# Side-chain changes in a nanobody against an MSBL1 nucleotidyl transferase domain protein

The target was a polymerase nucleotidyl transferase domain-containing protein from candidate division MSBL1: MGRIEEEHAENVEDIILYGSYARGEADAESDVDVLIVWNGNLSEGREQIAELATEALLEHDVIVSPKVVSPKNYEEMKKSGLPFMENVRQEGIKIG

The starting binder was a 112-residue nanobody: EVQLVESGGGLVQAGGSLRLSCVASGITSSLPFMAWYRQPPGNERDWVATIFVSLKLYADSVKGRFTVSRDNAKNTLYLQMNSLEPEDTATYYCWDPPRNIWGQGTLVTVSS

The two are predicted to dock like this:
Amino acid sequence: MGRIEEEHAENVEDIILYGSYARGEADAESDVDVLIVWNGNLSEGREQIAELATEALLEHDVIVSPKVVSPKNYEEMKKSGLPFMENVRQEGIKIG
Amino acid sequence: EVQLVESGGGLVQAGGSLRLSCVASGITSSLPFMAWYRQPPGNERDWVATIFVSLKLYADSVKGRFTVSRDNAKNTLYLQMNSLEPEDTATYYCWDPPRNIWGQGTLVTVSS
């Protein structure tokens, strides 16, 4: 677990909290929305982050809703003007 | 209401070690996201370490010297600080990012 986690930490460029928790509007039933910029194989990254989300639910009773993107995709999304990215830009809290 | 209280700070000589604790109270579930920040005298708060579920991230300045860990049964976040340097002198805060709640801080002074 620790060795695997250290290896995955090297792939994580950014973790950005957004949504109701970032706005201070969350309640006990709110999902924790996070955007993860993963530098590496995206299919592997999504699998690893899904395992972390499962751990959050089982060990902490917290629902984590992750979105995993590559650095290239993240830069493209920032330029796109999509409403989702405007919300992340305005309200997002970088936590890693 | 969630409340965070740091402890374990103090005066230590360079090369020494300290373990900081952050106890969370008022929680109905454990906190999978927690962070340590520090504020050197007269400066802004700087990021030190984050625990995101089982994922642990560190600022370059503390990698290899500091270790973050969590005891879920005690709702306690730890920061083990080894090989302390005078530049590590600061007030250390724990932070609950999802709830945007900070502790009151614990002072660490590293003397040469």
């Amino acid at each position: 677990m620790g060795r695997i986690e250290e290896e995955h930490a090297e792939n994580v460029e950014d973790i950005i909290l957004y949504g109701s928790y970032a706005r201070g509007e969350a309640d006990a039933e709110s999902d924790v929305d996070v955007l993860i910029v993963w530098n590496g194989n995206l299919s592997e990254g999504r699998e690893q982050i899904a395992e972390l989300a499962t751990e959050a639910l089982l060990e902490h009773d917290v629902i984590v809703s992750p979105k995993v993107v590559s650095p290239k995709n993240y830069e493209e999304m920032k330029k796109s003007g999509l409403p989702f990215m405007e919300n992340v830009r305005q309200e997002g809290i970088k936590i890693g | 209401e969630v409340q965070l209280v740091e402890s374990g700070g103090g005066l230590v000589q360079a090369g020494g070690s300290l373990r900081l604790s952050c106890v969370a109270s008022g929680i109905t579930s454990s906190l999978p996201f927690m962070a340590w920040y520090r504020q050197p005298p007269g400066n802004e708060r700087d990021w030190v370490a984050t625990i995101f579920v089982s994922l642990k991230l560190y600022a370059d300045s503390v990698k290899g010297r500091f270790t973050v860990s969590r005891d879920n049964a005690k709702n306690t976040l730890y920061l083990q600080m080894n090989s302390l340097e005078p530049e590590d002198t600061a007030t250390y805060y724990c932070w609950d990012p999802p709830r945007n709640i900070w502790g009151q801080g614990t002072l660490v002074t590293v003397s040469s």

The site was largely hydrophobic, with target I15, L17, V32 and V64 on strands, V62 and I95 in loops, and A9, Y21 and L52 in helices. Target E55 and H60 offered polar partners. The nanobody met this surface with its three binding loops, CDR1 to CDR3, and part of its framework. Numbering runs sequentially along each chain and follows no antibody scheme.

All structures and outcomes here were computed, not measured. Each variant was built on and compared with the best design so far, called the reference.

Variant 1. When S30Y was introduced in CDR1, predicted binding tightened. The serine had hydrogen-bonded to target H60. Tyrosine gave up that bond but lay against both H60 and V62, so covering more surface may have outweighed the loss. This became the reference.

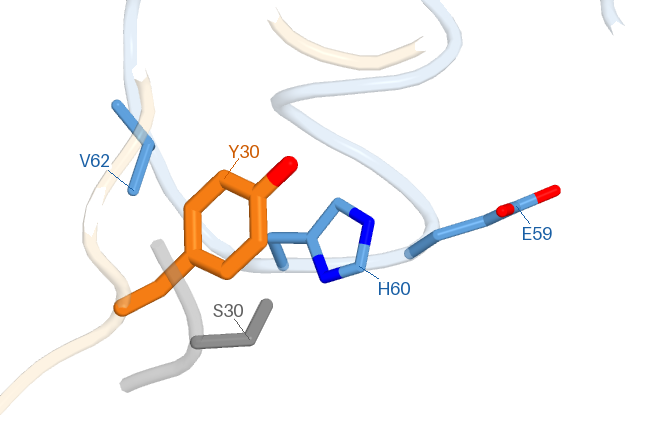
S30Y near target E59, H60 and V62, with the old side chain gray, the new one orange and target residues blue. These views use one predicted model apiece and draw its polar contacts as dashes; the text counts only contacts that most of the models share.

Variant 2. The effect of Y30H and P32I on modelled binding was negligible. Histidine kept target V62 but let go of H60, while isoleucine reached both, where proline had only grazed target V32. Gain and loss may have cancelled, and the reference stayed.

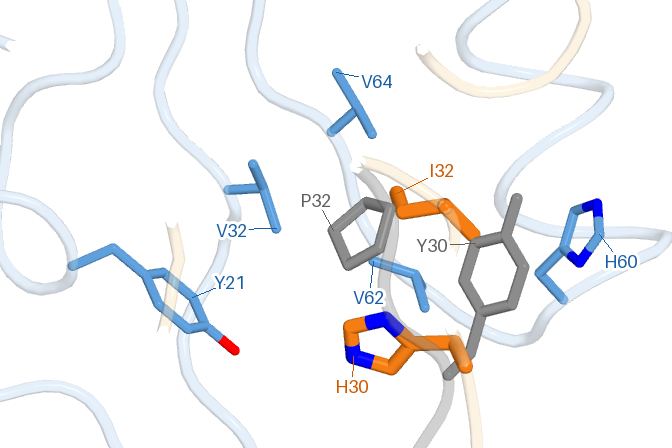
Y30H and P32I near target V32, H60, V62 and V64.

Variant 3. Carrying F52L in CDR2 and P97A in CDR3, the binder had a stronger predicted interaction. Phenylalanine had touched target I15, V34, L52 and V64, of which leucine kept only I15, and alanine gave up proline's contact with target I95. However, binder P32 now met target V62 and V64, and binder P98 reached target V32. The smaller side chains perhaps let the loops settle better. Both changes were carried forward.

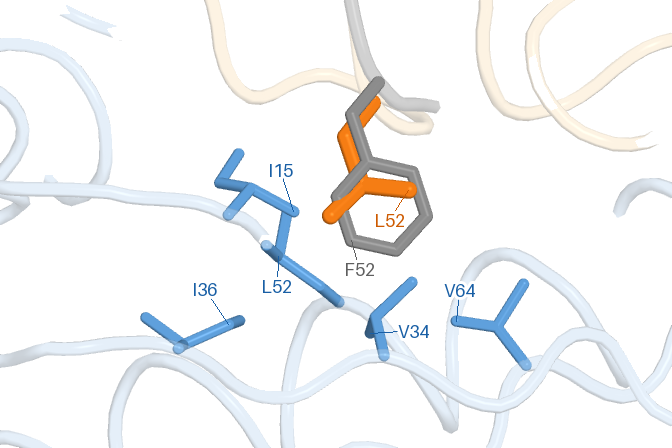
F52L near target I15, V34, L52 and V64.

Variant 4. With L55P, K56R and A97D, predicted binding was far looser. Binder L55 had rested on target A9, V12 and L52, while the other two residues made little contact. The variant could not be placed reliably, so its contacts offered no explanation. Proline may have distorted CDR2, or aspartate may have brought a charge too close to target L17.

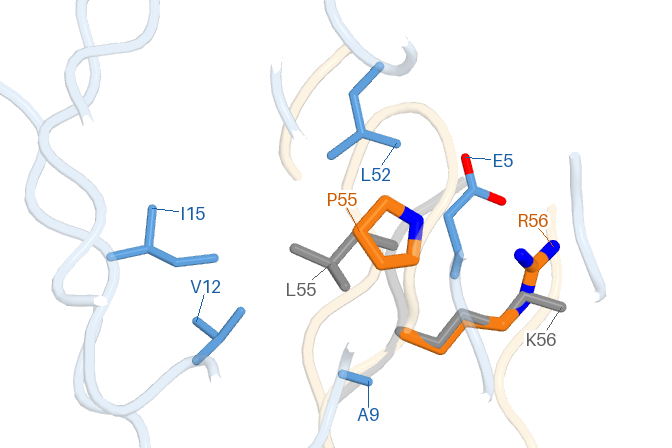
L55P and K56R, overlaid on the reference pose, near target A9, V12 and L52.

Variant 5. The effect of Y30R was a large drop in predicted binding. Arginine formed a salt bridge with target E59 and kept H60, but lost V62. Binder F33 and L52 also came off target I15. An exposed salt bridge often earns little in water, and this one apparently could not repay the lost packing.

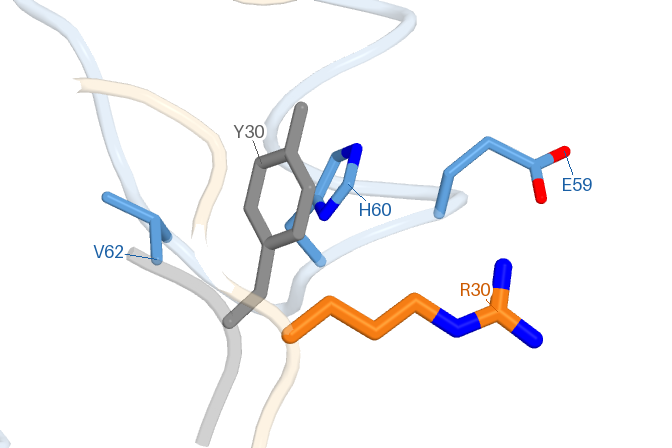
Y30R near target E59, H60 and V62.

Variant 6. Carrying V53H, S54F and P98G, the binder was expected to bind far more weakly. Histidine added a contact with target L52, but phenylalanine removed the serine's hydrogen bond to target E55. Glycine lost proline's packing against target Y21 and V32, and its backbone bonded to A26 instead of R89. The whole binder shifted, and no single change could be blamed.

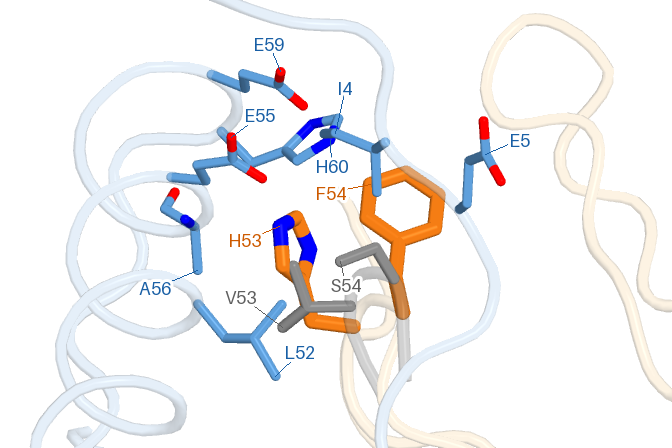
V53H and S54F near target L52, E55 and A56.

Variant 7. When P32L was introduced alone, modelled binding loosened. Proline had sat against target V62 and V64, whereas leucine touched H60 and V62. Binder P98 also lost target V32, so reduced contact with the strands may have been the cost.

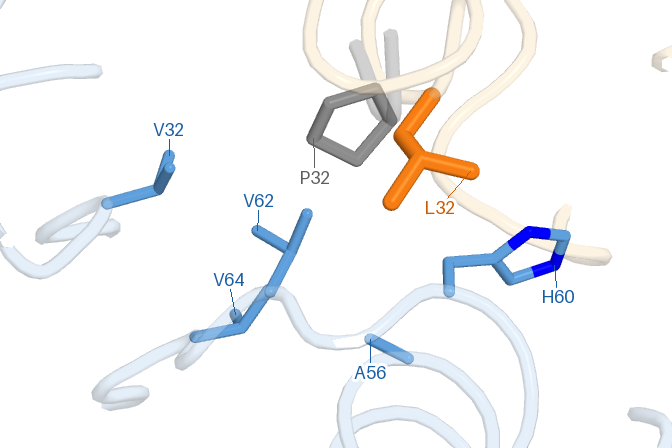
P32L near target H60, V62 and V64.

Variant 8. P32A reduced predicted engagement with the target. Alanine only brushed target V62 and no longer reached V64, probably because a methyl group could not fill the space of the proline ring.

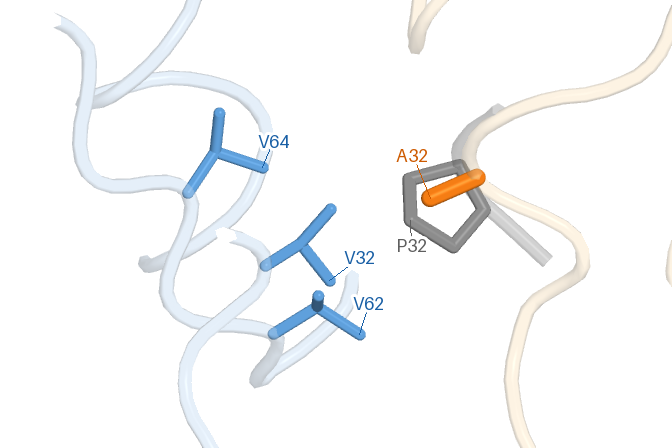
P32A near target V32, V62 and V64.

Variant 9. Carrying Y30S, A97P and P98I, the binder had a far weaker computed interaction. The first two changes restored the starting residues, with their hydrogen bond to target H60 and packing against I95. Isoleucine kept target Y21 and V32 but lost the backbone bond to R89, and binder F33 moved from target I15 and L17 to V32 and V64. Undoing earlier changes plausibly contributed, though none was isolated.

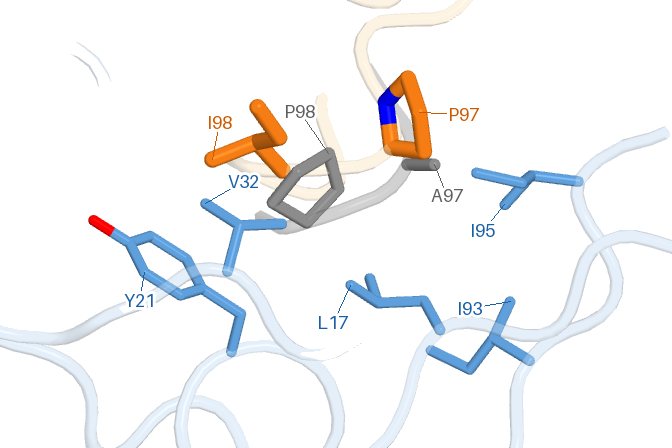
P98I and A97P near target Y21, V32 and I95.

Variant 10. With F33I, L52F and L57V, predicted binding was looser. Phenylalanine regained its broad contacts at binder position 52, but position 33 traded target I15, L17 and V34 for I95. Valine at 57 lost target I15 and hardly reached A9 and V12. Extra bulk at one position apparently did not make up for trimming two others.

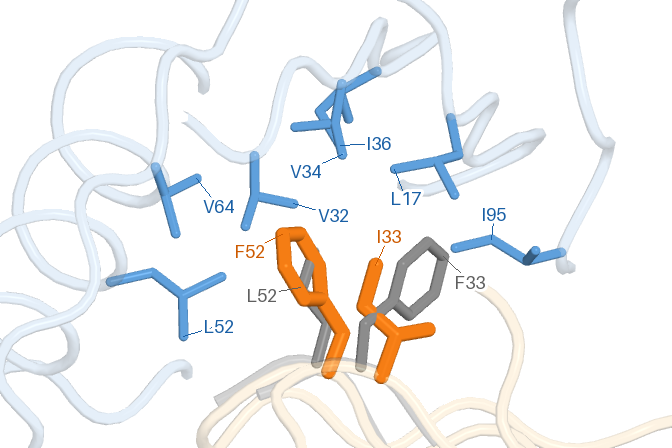
L52F and F33I near target L17, V34, L52, V64 and I95.

Variant 11. The effect of Y30R and V53I was a steep fall in modelled binding. Isoleucine added target L52 to valine's contacts with E55 and A56. Arginine left target H60 and hydrogen-bonded to Y21 as the binder shifted. Given variant 5, arginine was the likelier culprit.

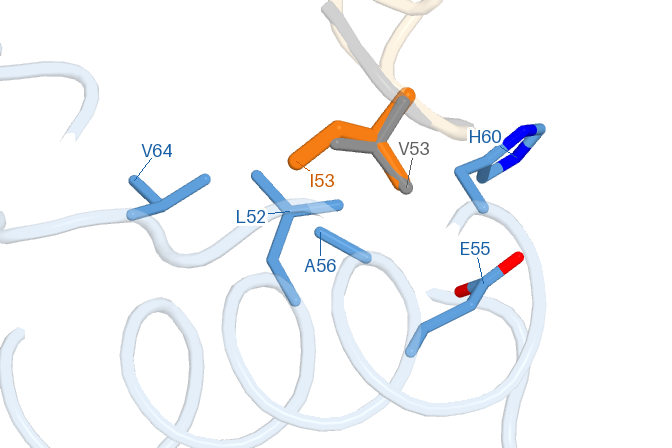
V53I near target L52, E55 and A56.

Variant 12. Carrying Y30R and P32L, the binder was predicted to bind more weakly. Arginine held only target H60, leucine exchanged target V64 for H60, and binder F33 left target I15, L17 and V34 for V32. The contacts did not clearly explain why the loss was milder than with Y30R alone.

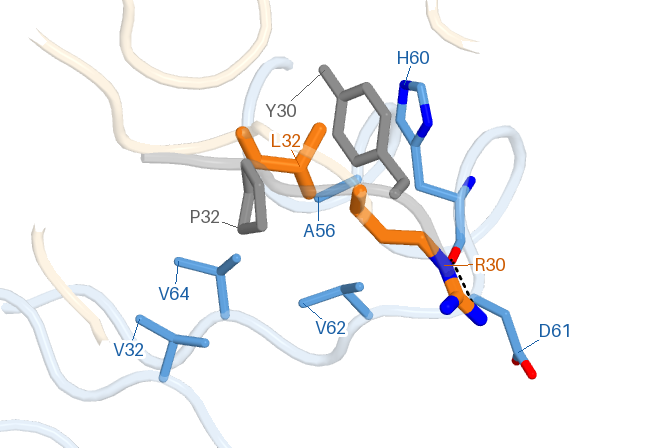
P32L and Y30R near target H60, V62 and V64.

Variant 13. When S54V was introduced, predicted binding became far looser. Valine lay against target L52 and E55 but had no hydroxyl to hydrogen-bond with E55. The binder shifted, taking its P32 from target V62 and V64 to Y21 and V32. This suggested that the small, polar serine helped hold the loops in register.

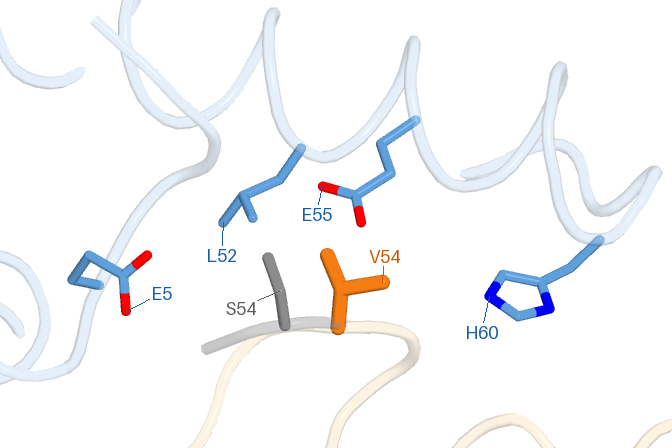
S54V near target L52 and E55.

Variant 14. Together, P32L, V53I and P98L improved predicted engagement. Binder L32 met target H60 and V62, and binder I53 added target L52. Leucine at 98 lost the backbone bond to target R89 but covered L17 as well as Y21 and V32. Binder F33 moved to target V32 and V64, and framework Y37 hydrogen-bonded to the backbone of target G96. Since P32L alone had hurt, the gain probably depended on one or both of its companions. This became the reference.

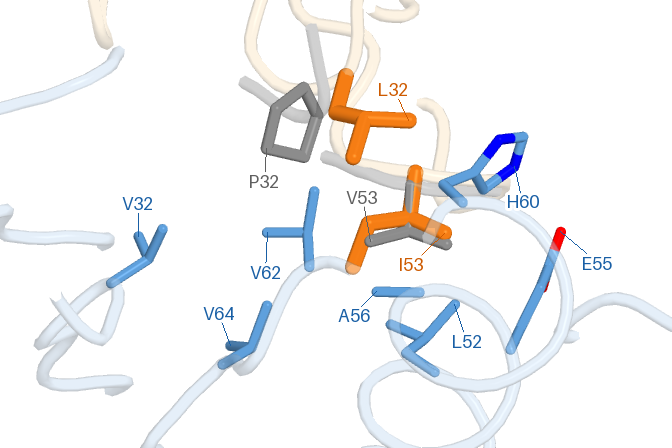
V53I and P32L near target L52, E55, A56, H60 and V62.

Variant 15. Carrying L32E, L57I and L98I, the binder had a far weaker modelled interaction. Glutamate lost target H60 and put a charge against nonpolar V62. Isoleucine at 98 kept only target Y21, while position 57 kept its partners. The bond from binder Y37 also disappeared. Positions 32 and 98 therefore seemed the likelier causes.

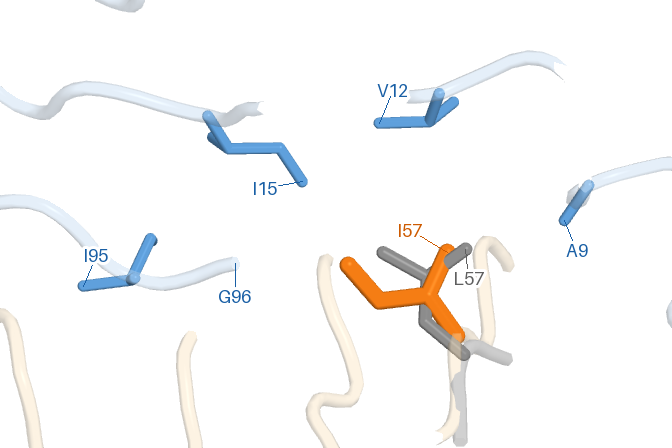
L57I near target A9, V12 and I15.

Variant 16. With Y30F and L57I, predicted binding held about steady, and the reference stayed. Binder Y30 by now only skimmed target H60, and phenylalanine made no lasting contact. Isoleucine lost target I15 but retained A9 and V12, which appeared to be enough.

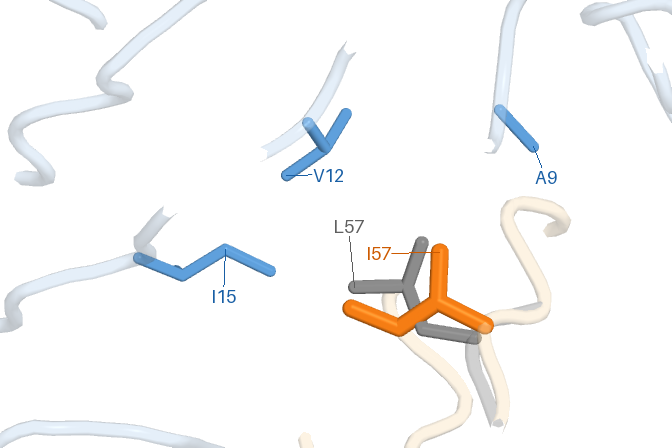
L57I beside target A9, V12 and I15.

Variant 17. Y30Q left computed engagement comparable to the reference and was not kept. Glutamine, like tyrosine, made only glancing contact with target H60. Position 30 may have mattered less once binder L32 covered target H60 and V62.

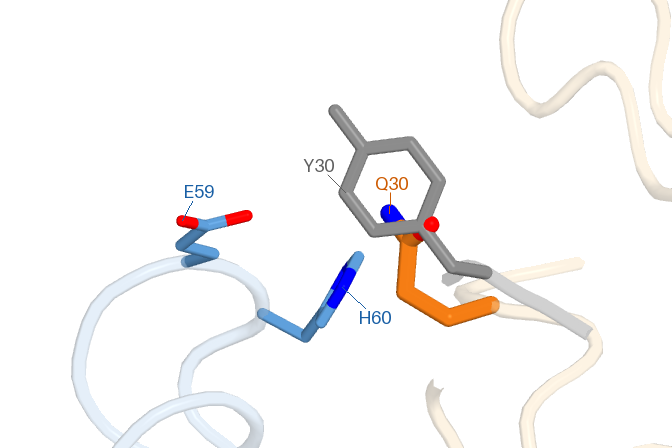
Y30Q near target E59 and H60.

The best design was variant 14, whose predicted binding was far better than that of the start, with a confidently modelled interface. It carried S30Y, P32L, F52L, V53I, P97A and P98L.

Final sequence: EVQLVESGGGLVQAGGSLRLSCVASGITSYLLFMAWYRQPPGNERDWVATILISLKLYADSVKGRFTVSRDNAKNTLYLQMNSLEPEDTATYYCWDALRNIWGQGTLVTVSS

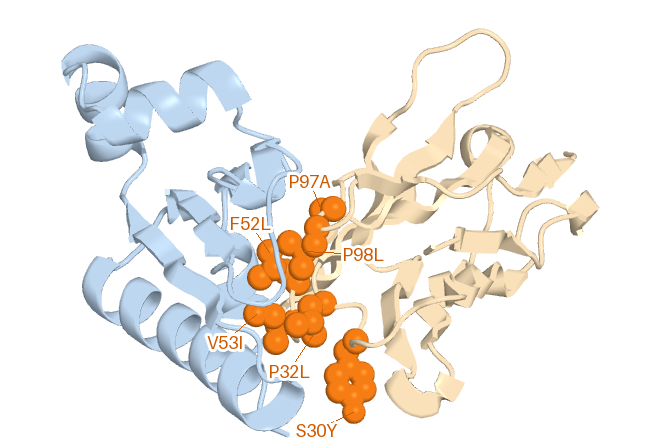
The final complex, with the target pale blue, the binder pale orange and side chains that differ from the start as orange spheres.

For this target, the predictions favored a broad hydrophobic face with a small polar anchor, binder S54, bonded to target E55. In CDR1, L32 covered target H60 and V62, and aromatic F33 covered target V32 and V64. CDR2 did best with aliphatic side chains: L52 on target I15, I53 on the helix around target A56, and L55 and L57 around target A9. In CDR3, W95 and a small A97 met target I95, while L98 spanned target L17, Y21 and V32. Framework Y37 and W47 held target G96. Several of these residues arrived in groups or were never varied, so their separate contributions remained uncertain.

The predictions disfavored arginine at binder position 30, even with a salt bridge, as well as alanine at 32 and hydrophobic replacements for S54. Tyrosine at 30 helped early, although phenylalanine and glutamine were later tolerated. Combinations that put an acid at 32 or 97, placed proline at 55, or trimmed 33 and 57 also fared poorly. More contact at one residue did not reliably help, so each side chain was best judged by how the rest of the interface settled around it.